Engineer: The target is a MarR-family DNA-binding transcriptional regulator from Pseudomonadota.

Target sequence: MNNKQSSLAITLVSEILATDQLLRNKLTRILPAGMEISHFSVLTHLAYTNSEKTPAQLAKVFHVTKGAMTNTLNKLEWAGYVHIRPDWDDARRKMVAISPAGRQARDAALSAIEPIIRTLVDEKGADDIRAAIPVLREMRLKLESGE

Starting minibinder sequence: SKAEEIEEEIEELKEARKINKEAIKIAKKELKESDDPLNKAHNKMRIKLMKILIKMIEKQIKKLEKELKKVKKKQ

Computed backbone of the complex, before any changes:
């Protein structure tokens, strides 16, 4: 890789990381009262997979200890956003599912986030954004296959 | 000119370094303000990644400064 390609690659990764951090910061400030970004993330995962998960499975997905995940799940249960029950096959394990209230809270958070996402695309930048999406999609697919 | 192209590349990298240093400050503030262990773990990892990127930027800037010196010597 020549110096120009190396500089371009470094700049691209730099923009991705910085943009993500700045977006997370804005989202943290606009989430509904009492919801941290970790709560929104867990609810989004549960809603997307639409299945029951153990705290251990969720801890692996989010790269945290089971204890840290259990703490977050207890907060979500206290808020009524998840149901936690004993596993049918092993009563010492617990199964977690998103509740109807959790789905509603997640959807409300998405509605609060939507204006922020919209401001990333303006009239001046729309064609450039449209051109960039295939590039980012190809990069994502390559990273997924290279594991 | 070739020298001007290298200078522009260096300035872009310096801007990328500045932006990532600012993002680290934001991540550190969020790390301090959150009591949720999941948020803390994610911010710690992101800070580590951004620090690695800054080191890569600094190495690339040095490489380009060396190349710029060579090009200016030929001119």
């Amino acid at each position: 890789m020549n110096n120009k390609q190396s500089s371009l690659a470094i700049t691209l990764v730099s923009e991705i990381l910085a943009t993500d951090q700045l977006l997370r910061n804005k989202l943290t400030r606009i989430l509904p009262a009492g919801m941290e970004i970790s709560h929104f993330s867990v609810l989004t995962h549960l809603a997307y997979t639409n299945s029951e998960k153990t705290p251990a499975q969720l801890a692996k997905v989010f790269h945290v200890t089971k204890g840290a995940m259990t703490n977050t799940l207890n907060k979500l249960e206290w808020a009524g956003y998840v149901h936690i029950r004993p596993d049918w096959d092993d009563a010492r394990r617990k199964m977690v599912a998103i509740s109807p209230a959790g789905r509603q809270a997640r959807d409300a958070a998405l509605s609060a986030i939507e204006p922020i996402i919209r401001t990333l695309v303006d009239e001046k930048g729309a064609d450039d954004i449209r051109a960039a999406i295939p590039v980012l999609r190809e990069m994502r697919l390559k990273l997924e296959s290279g594991e | 000119s070739k020298a001007e192209e290298i200078e522009e590349e260096i300035e872009e990298l310096k801007e990328a370094r500045k932006i990532n240093k600012e993002a680290i400050k934001i991540a550190k503030k969020e790390l301090k303000e959150s009591d949720d262990p999941l948020n803390k773990a994610h911010n710690k990892m992101r800070i580590k990644l951004m620090k690695i990127l800054i080191k890569m930027i600094e190495k690339q800037i040095k490489k380009l400064e060396k190349e710029l010196k060579k090009v200016k010597k030929k001119q």

Analyst: All structures and binding effects here are predictions from computer models, not measurements.

Engineer: What does D36R do, in the loop between the binder's two helices?

Analyst: It causes a large predicted loss. Binder Asp36 hydrogen-bonds to target Ser38 and Thr72 and forms a salt bridge with Lys75. With arginine, the binder has no reliable modelled placement. A short, acidic side chain probably suits this polar site, whereas a long, positive one could be repelled by Lys75.

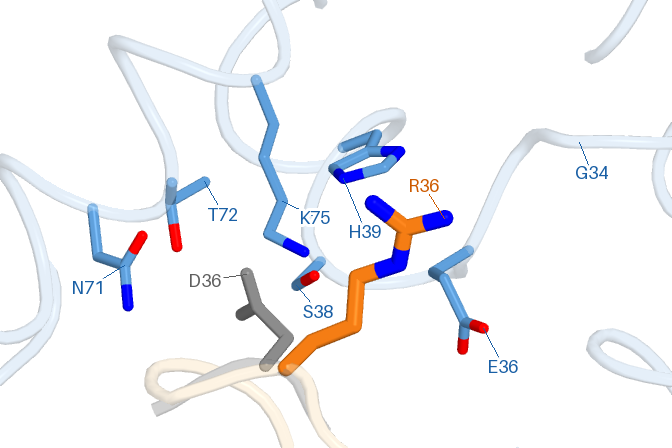
D36R near target Ser38, Thr72 and Lys75, with the old side chain gray, the new one orange and target residues blue. Here and below, any dashes link polar atoms that lie close in one sampled model; only those that persist from model to model count as bonds in the text.

Engineer: And aromatic residues in that loop, D35W/D36Y?

Analyst: Predicted binding is sharply reduced, and again the complex cannot be modelled with confidence. Binder Asp35 only grazes target Glu36 and Lys75, so replacing the well-connected Asp36 is the likelier cause, though the bulky tryptophan may contribute.

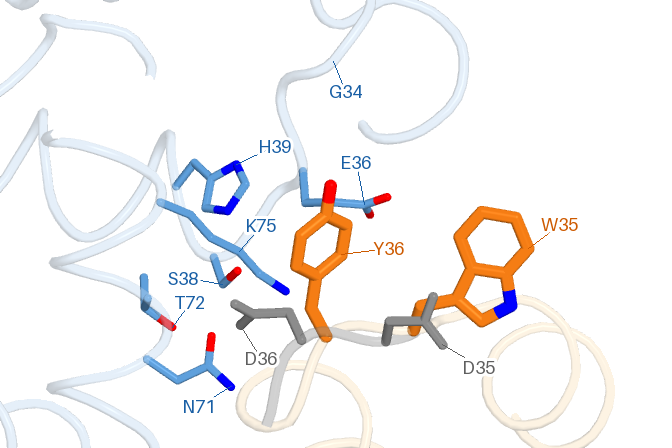
D35W/D36Y with target Glu36, Ser38, Thr72 and Lys75.

Engineer: What about E9N/L53M, one on each helix?

Analyst: Predicted affinity is essentially unchanged. Binder Glu9 lies against target Lys4 and hydrogen-bonds to Ser7, while the shorter asparagine just brushes Lys4. Methionine keeps Leu53's contacts with target Val13 and Ser14 and adds Leu17. Both mutations could be harmless, or they could offset each other. Neither is kept.

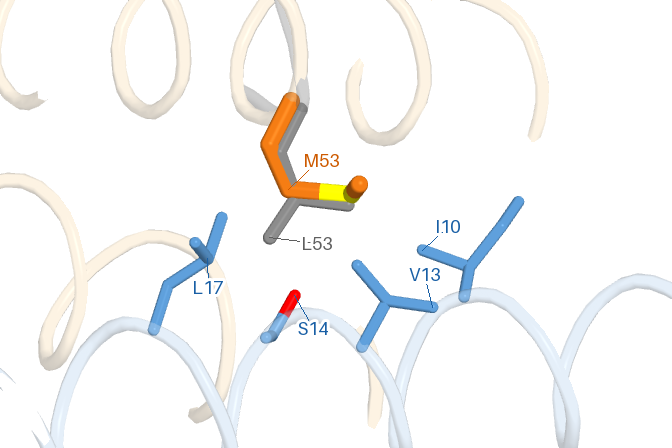
L53M beside target Val13, Ser14 and Leu17.

Engineer: How does E9T fare on its own?

Analyst: There is no appreciable predicted change. Threonine gives up the hydrogen bond and makes only faint contact with target Ser7, which suggests that binder Glu9 contributes little. The starting sequence remains the working design.

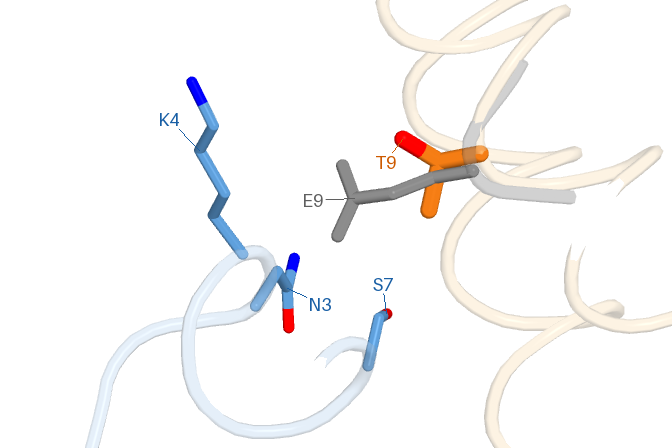
E9T near target Lys4 and Ser7.

Engineer: What happens with P37L/N39I/L64Y, all on the second helix?

Analyst: That mutant is predicted to bind more weakly. Like the proline, binder Leu37 rests against target Ala68 and Asn71, and it adds a backbone hydrogen bond to Asn71. Binder Tyr64 gains hydrogen bonds to the backbone of target Asn3 and Lys4. However, Ile39 offers only nonpolar contact where Asn39 hydrogen-bonded to target Glu36 and Ser38, and binder Asp36 now sits near the similarly charged Glu36. Disturbing this polar patch may explain the loss, but no single mutation can be blamed.

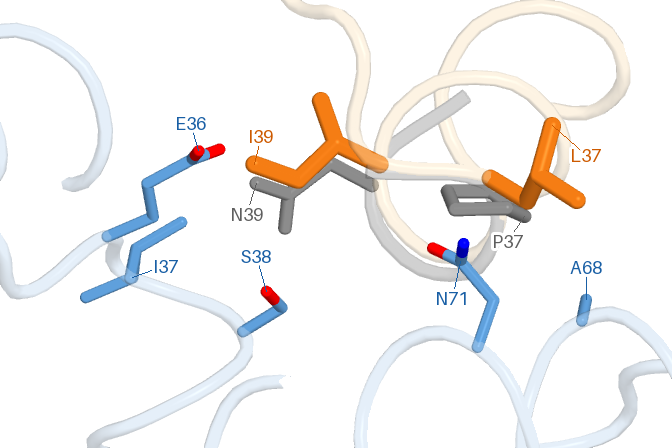
N39I and P37L with target Glu36, Ser38, Ala68 and Asn71.

Engineer: And A23S/K63E, on the first and second helices?

Analyst: Predicted binding is improved, and this becomes the working design. Binder Ala23 simply touched target Gln21, while serine hydrogen-bonds to it through both backbone and side chain. Glu63 gives up Lys63's hydrogen bond to target Asn3 and has no lasting partner. Elsewhere, binder His42 gains a hydrogen bond to target Arg24. A small hydroxyl facing an amide is plausible chemistry, but the two mutations share the credit.

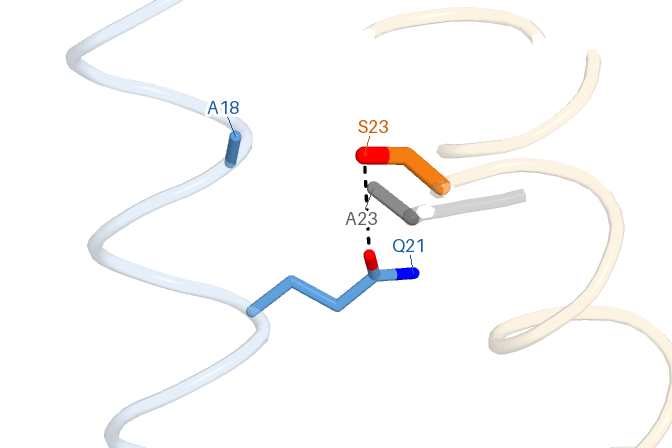
A23S beside target Ala18 and Gln21.

Engineer: What does M50H do, midway along the second helix?

Analyst: Predicted affinity increases, so His50 joins the working design. Both methionine and histidine lie against target Leu17. Binder Asn39 regains a hydrogen bond to target Ser38, while binder Glu67 loses one to target Asn3. The ring may fit Leu17 better, but the contacts do not clearly explain the gain.

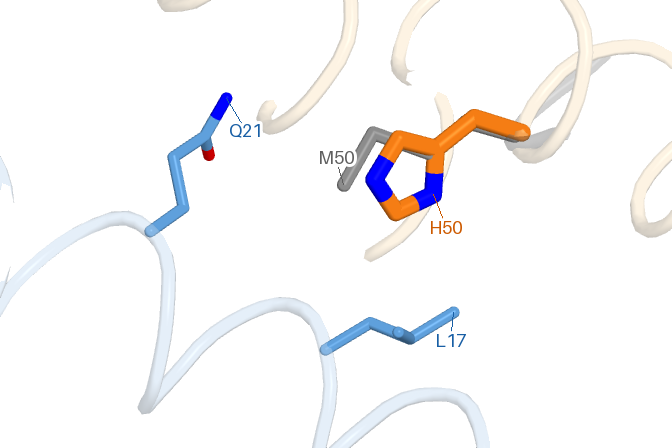
M50H with target Leu17 and Gln21.

Engineer: How about I26Y/E30R on the first helix, together with Q60L on the second?

Analyst: Predicted binding stays about level. Tyrosine keeps binder Ile26's contact with target Gln21 and extends to Leu22. Arginine trades Glu30's hydrogen bond to target Asn25 for contact with Thr28. Leucine loses Gln60's hydrogen bonds to target Asn3 and Ser7, nestling against Asn3 and Ser6 instead. New packing may compensate for the lost bonds. The working design stays as it is.

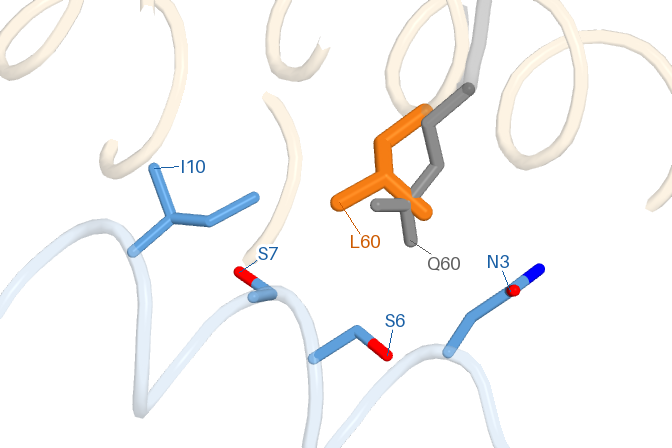
Q60L among target Asn3, Ser6, Ser7 and Ile10.

Engineer: What about H42Q, early in the second helix?

Analyst: It brings a predicted loss. Binder His42 lies against target Arg24 and hydrogen-bonds to it, whereas glutamine only skims target Ser38 and Phe62. Binder Ser23 also loses its bonds to target Gln21. Glutamine can form hydrogen bonds too, so the ring's shape probably matters as well as its polarity.

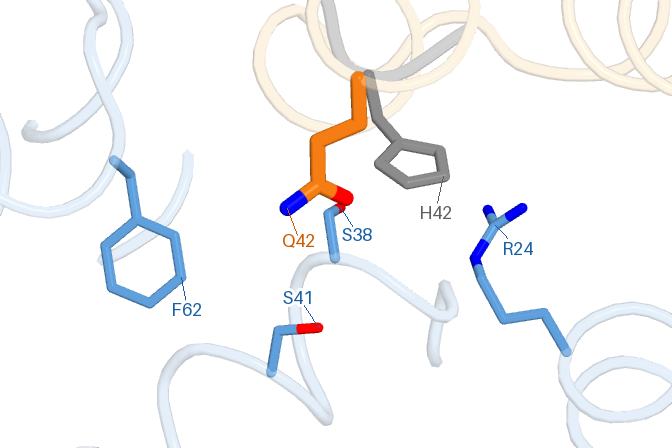
H42Q with target Arg24, Ser38 and Phe62.

Engineer: And M45Q, a turn further along?

Analyst: Predicted affinity holds steady. Neither side chain engages the target consistently, and the loss of a hydrogen bond from binder Ser34 to target Glu36 has no evident cost. The working design keeps methionine.

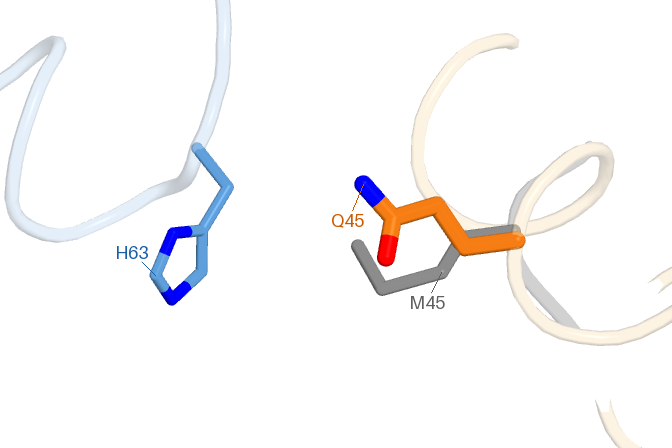
M45Q near target His63.

Engineer: What does K74A do, near the binder's C-terminus?

Analyst: It makes no real difference to predicted binding. Both lysine and alanine are away from the target. Hydrogen bonds from binder Asp36 to target His39 and from binder Gln60 to target Ser7 drop out, apparently without consequence. It is not carried forward.

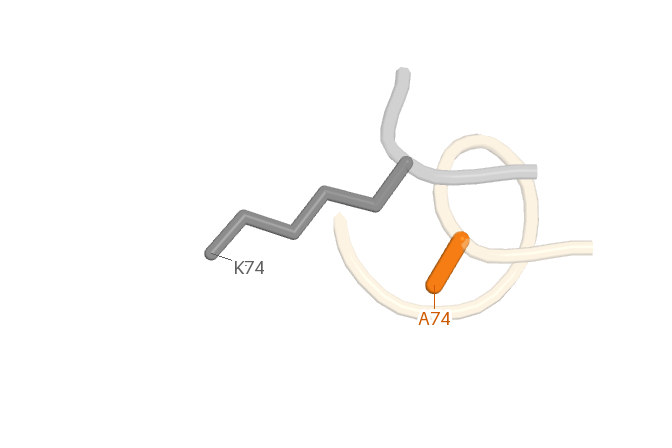
K74A, with no target residue close enough to draw.

Engineer: And E33Q, just before the loop?

Analyst: Predicted binding is unchanged, and the mutation is left out. Neither glutamate nor glutamine has a persistent partner on the target, so the charge here seems unimportant.

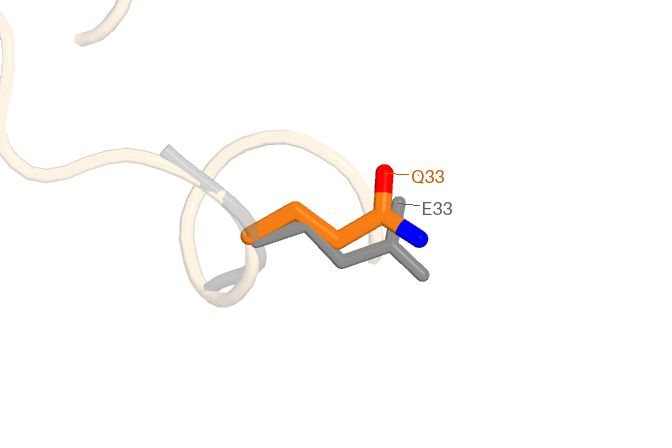
E33Q, with no target residue near enough to show.

Engineer: What about N20L, in the middle of the first helix?

Analyst: Predicted affinity decreases steeply. Binder Asn20 hydrogen-bonds to target Ser14. Leucine is similar in size and still touches that serine, but cannot bond to its hydroxyl. Binder Ser23's bonds to target Gln21 disappear too. Covering a hydroxyl without giving it a partner is a likely cost.

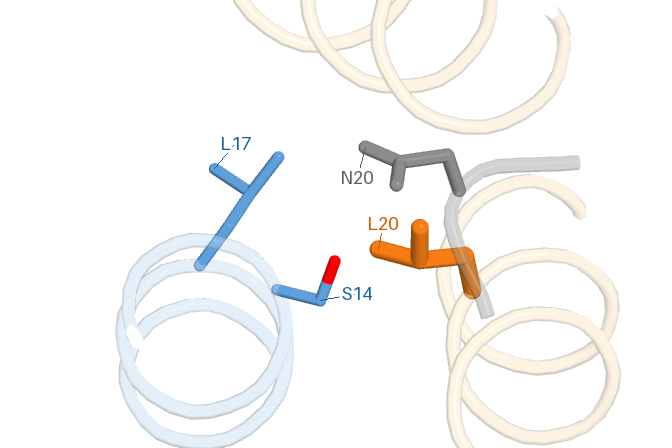
N20L beside target Ser14 and Leu17.

Engineer: How does D36L/P37V/R46L fare, across the loop and second helix?

Analyst: The predicted loss is large, and no dependable bound arrangement emerges. Gone are binder Asp36's hydrogen bonds to target Ser38, His39 and Thr72, along with binder Arg46's salt bridge to target Asp20 and hydrogen bond to the Leu17 backbone. Valine also replaces the proline facing target Ala68 and Asn71. Losing Asp36 might be enough, so this does not establish how much Arg46 matters.

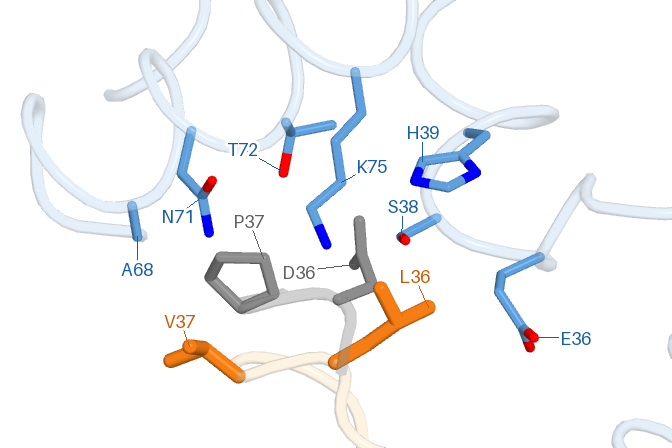
D36L and P37V with target Ser38, His39, Asn71 and Thr72.

Engineer: And P37G/M45Q/I57A, along the second helix?

Analyst: This mutant is predicted to bind more tightly, and all three mutations enter the working design. Binder Gly37 exchanges proline's packing for a backbone hydrogen bond to target Asn71. Gln45 now bonds to the backbone of target His63, and Ala57 retains only a trace of isoleucine's contact with target Ile10.

M45Q was neutral alone, and Leu37 also bonded to Asn71, so neither new bond is a sufficient explanation. Smaller side chains may let the helix settle differently. Binder Ser23 loses its bonds to target Gln21 despite the gain, so they appear dispensable.

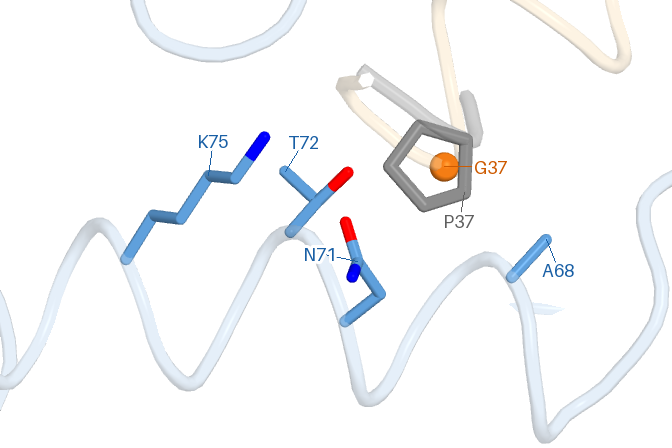
P37G near target Ala68 and Asn71.

Engineer: What happens with L13H/A16G on the first helix, plus G37Y?

Analyst: Predicted binding is greatly reduced. Histidine keeps binder Leu13's contacts with target Ser7 and Ile10 and adds a hydrogen bond to Ser7. Gly16 loses alanine's light touch on target Thr11 and Ser14. Tyr37 keeps the backbone bond to target Asn71 and leans on Ala68 and Asn71, but binder Asp36 and Leu38 lose contacts with target Thr72. The tyrosine may displace its neighbours, or glycine may destabilize the first helix, but the effects cannot be separated.

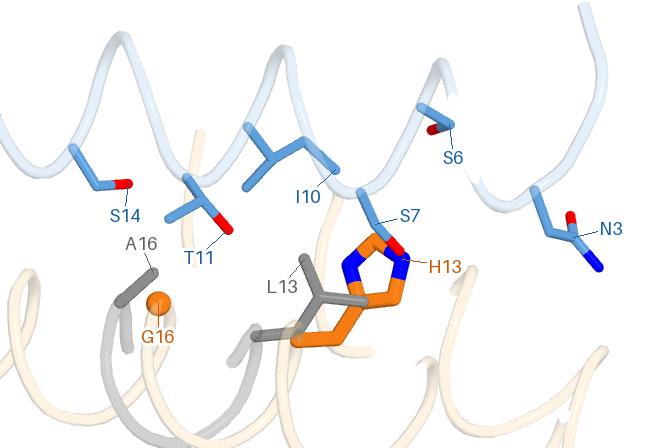
L13H and A16G with target Ser7, Ile10, Thr11 and Ser14.

Engineer: And E9Q, on the first helix?

Analyst: Predicted affinity is much the same. Glutamine still lies against target Lys4 but loses the hydrogen bond to Ser7, as does binder Gln60. This agrees with the other mutations at position 9, and the working design keeps glutamate.

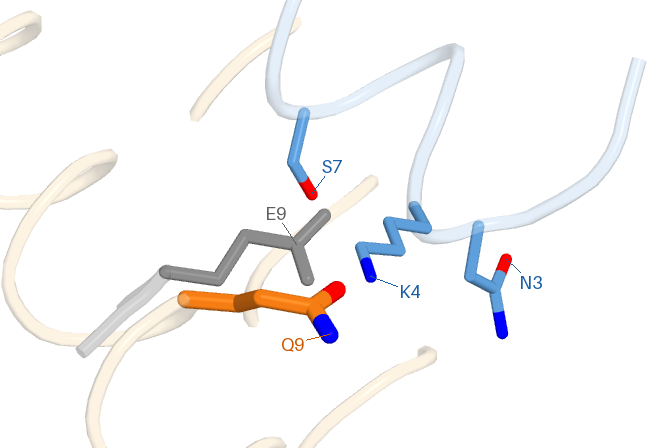
E9Q beside target Lys4 and Ser7.

Engineer: Which design comes out best overall?

Analyst: The one carrying A23S/P37G/M45Q/M50H/I57A/K63E. It has a confidently modelled interface and is predicted to bind far more tightly than the starting design.

Final sequence: SKAEEIEEEIEELKEARKINKESIKIAKKELKESDDGLNKAHNKQRIKLHKILIKMAEKQIKELEKELKKVKKKQ

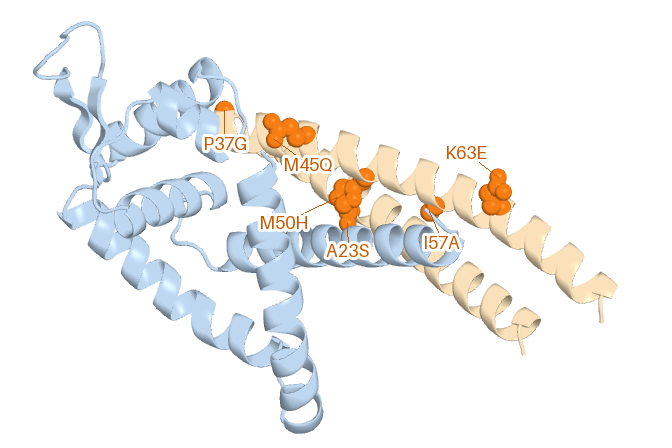
The whole final complex, with the target pale blue, the binder pale orange and side chains that differ from the start as orange spheres.

Engineer: So what does this target want from a binder?

Analyst: The predictions most clearly favor three polar binder residues: a short, acidic Asp36 bonding to target Ser38, His39 and Thr72; an amide at Asn20 to pair with target Ser14; and a ring at His42, which in the final model meets the target's Phe62 backbone and Val64. Histidine is also favored over methionine at binder position 50, against target Leu17.

Around these, binder Leu13 and Leu53 cover the target's nonpolar Ile10, Val13 and Leu17, binder Leu38 sits among target Phe62, Val64 and Met69, and binder Arg46 pairs with target Asp20. Their individual importance is untested. Ser23, Gly37, Gln45, Ala57 and Glu63 in the binder are favored only as parts of combinations, while positions 9, 33 and 74 tolerate the changes tried.

The predictions argue against a positive or bulky residue at binder position 36, leucine at 20 and glutamine at 42. More tentatively, they discourage large side chains at 37, and nonpolar replacements for the binder's Asn39 and Arg46, which face charged and polar parts of the target.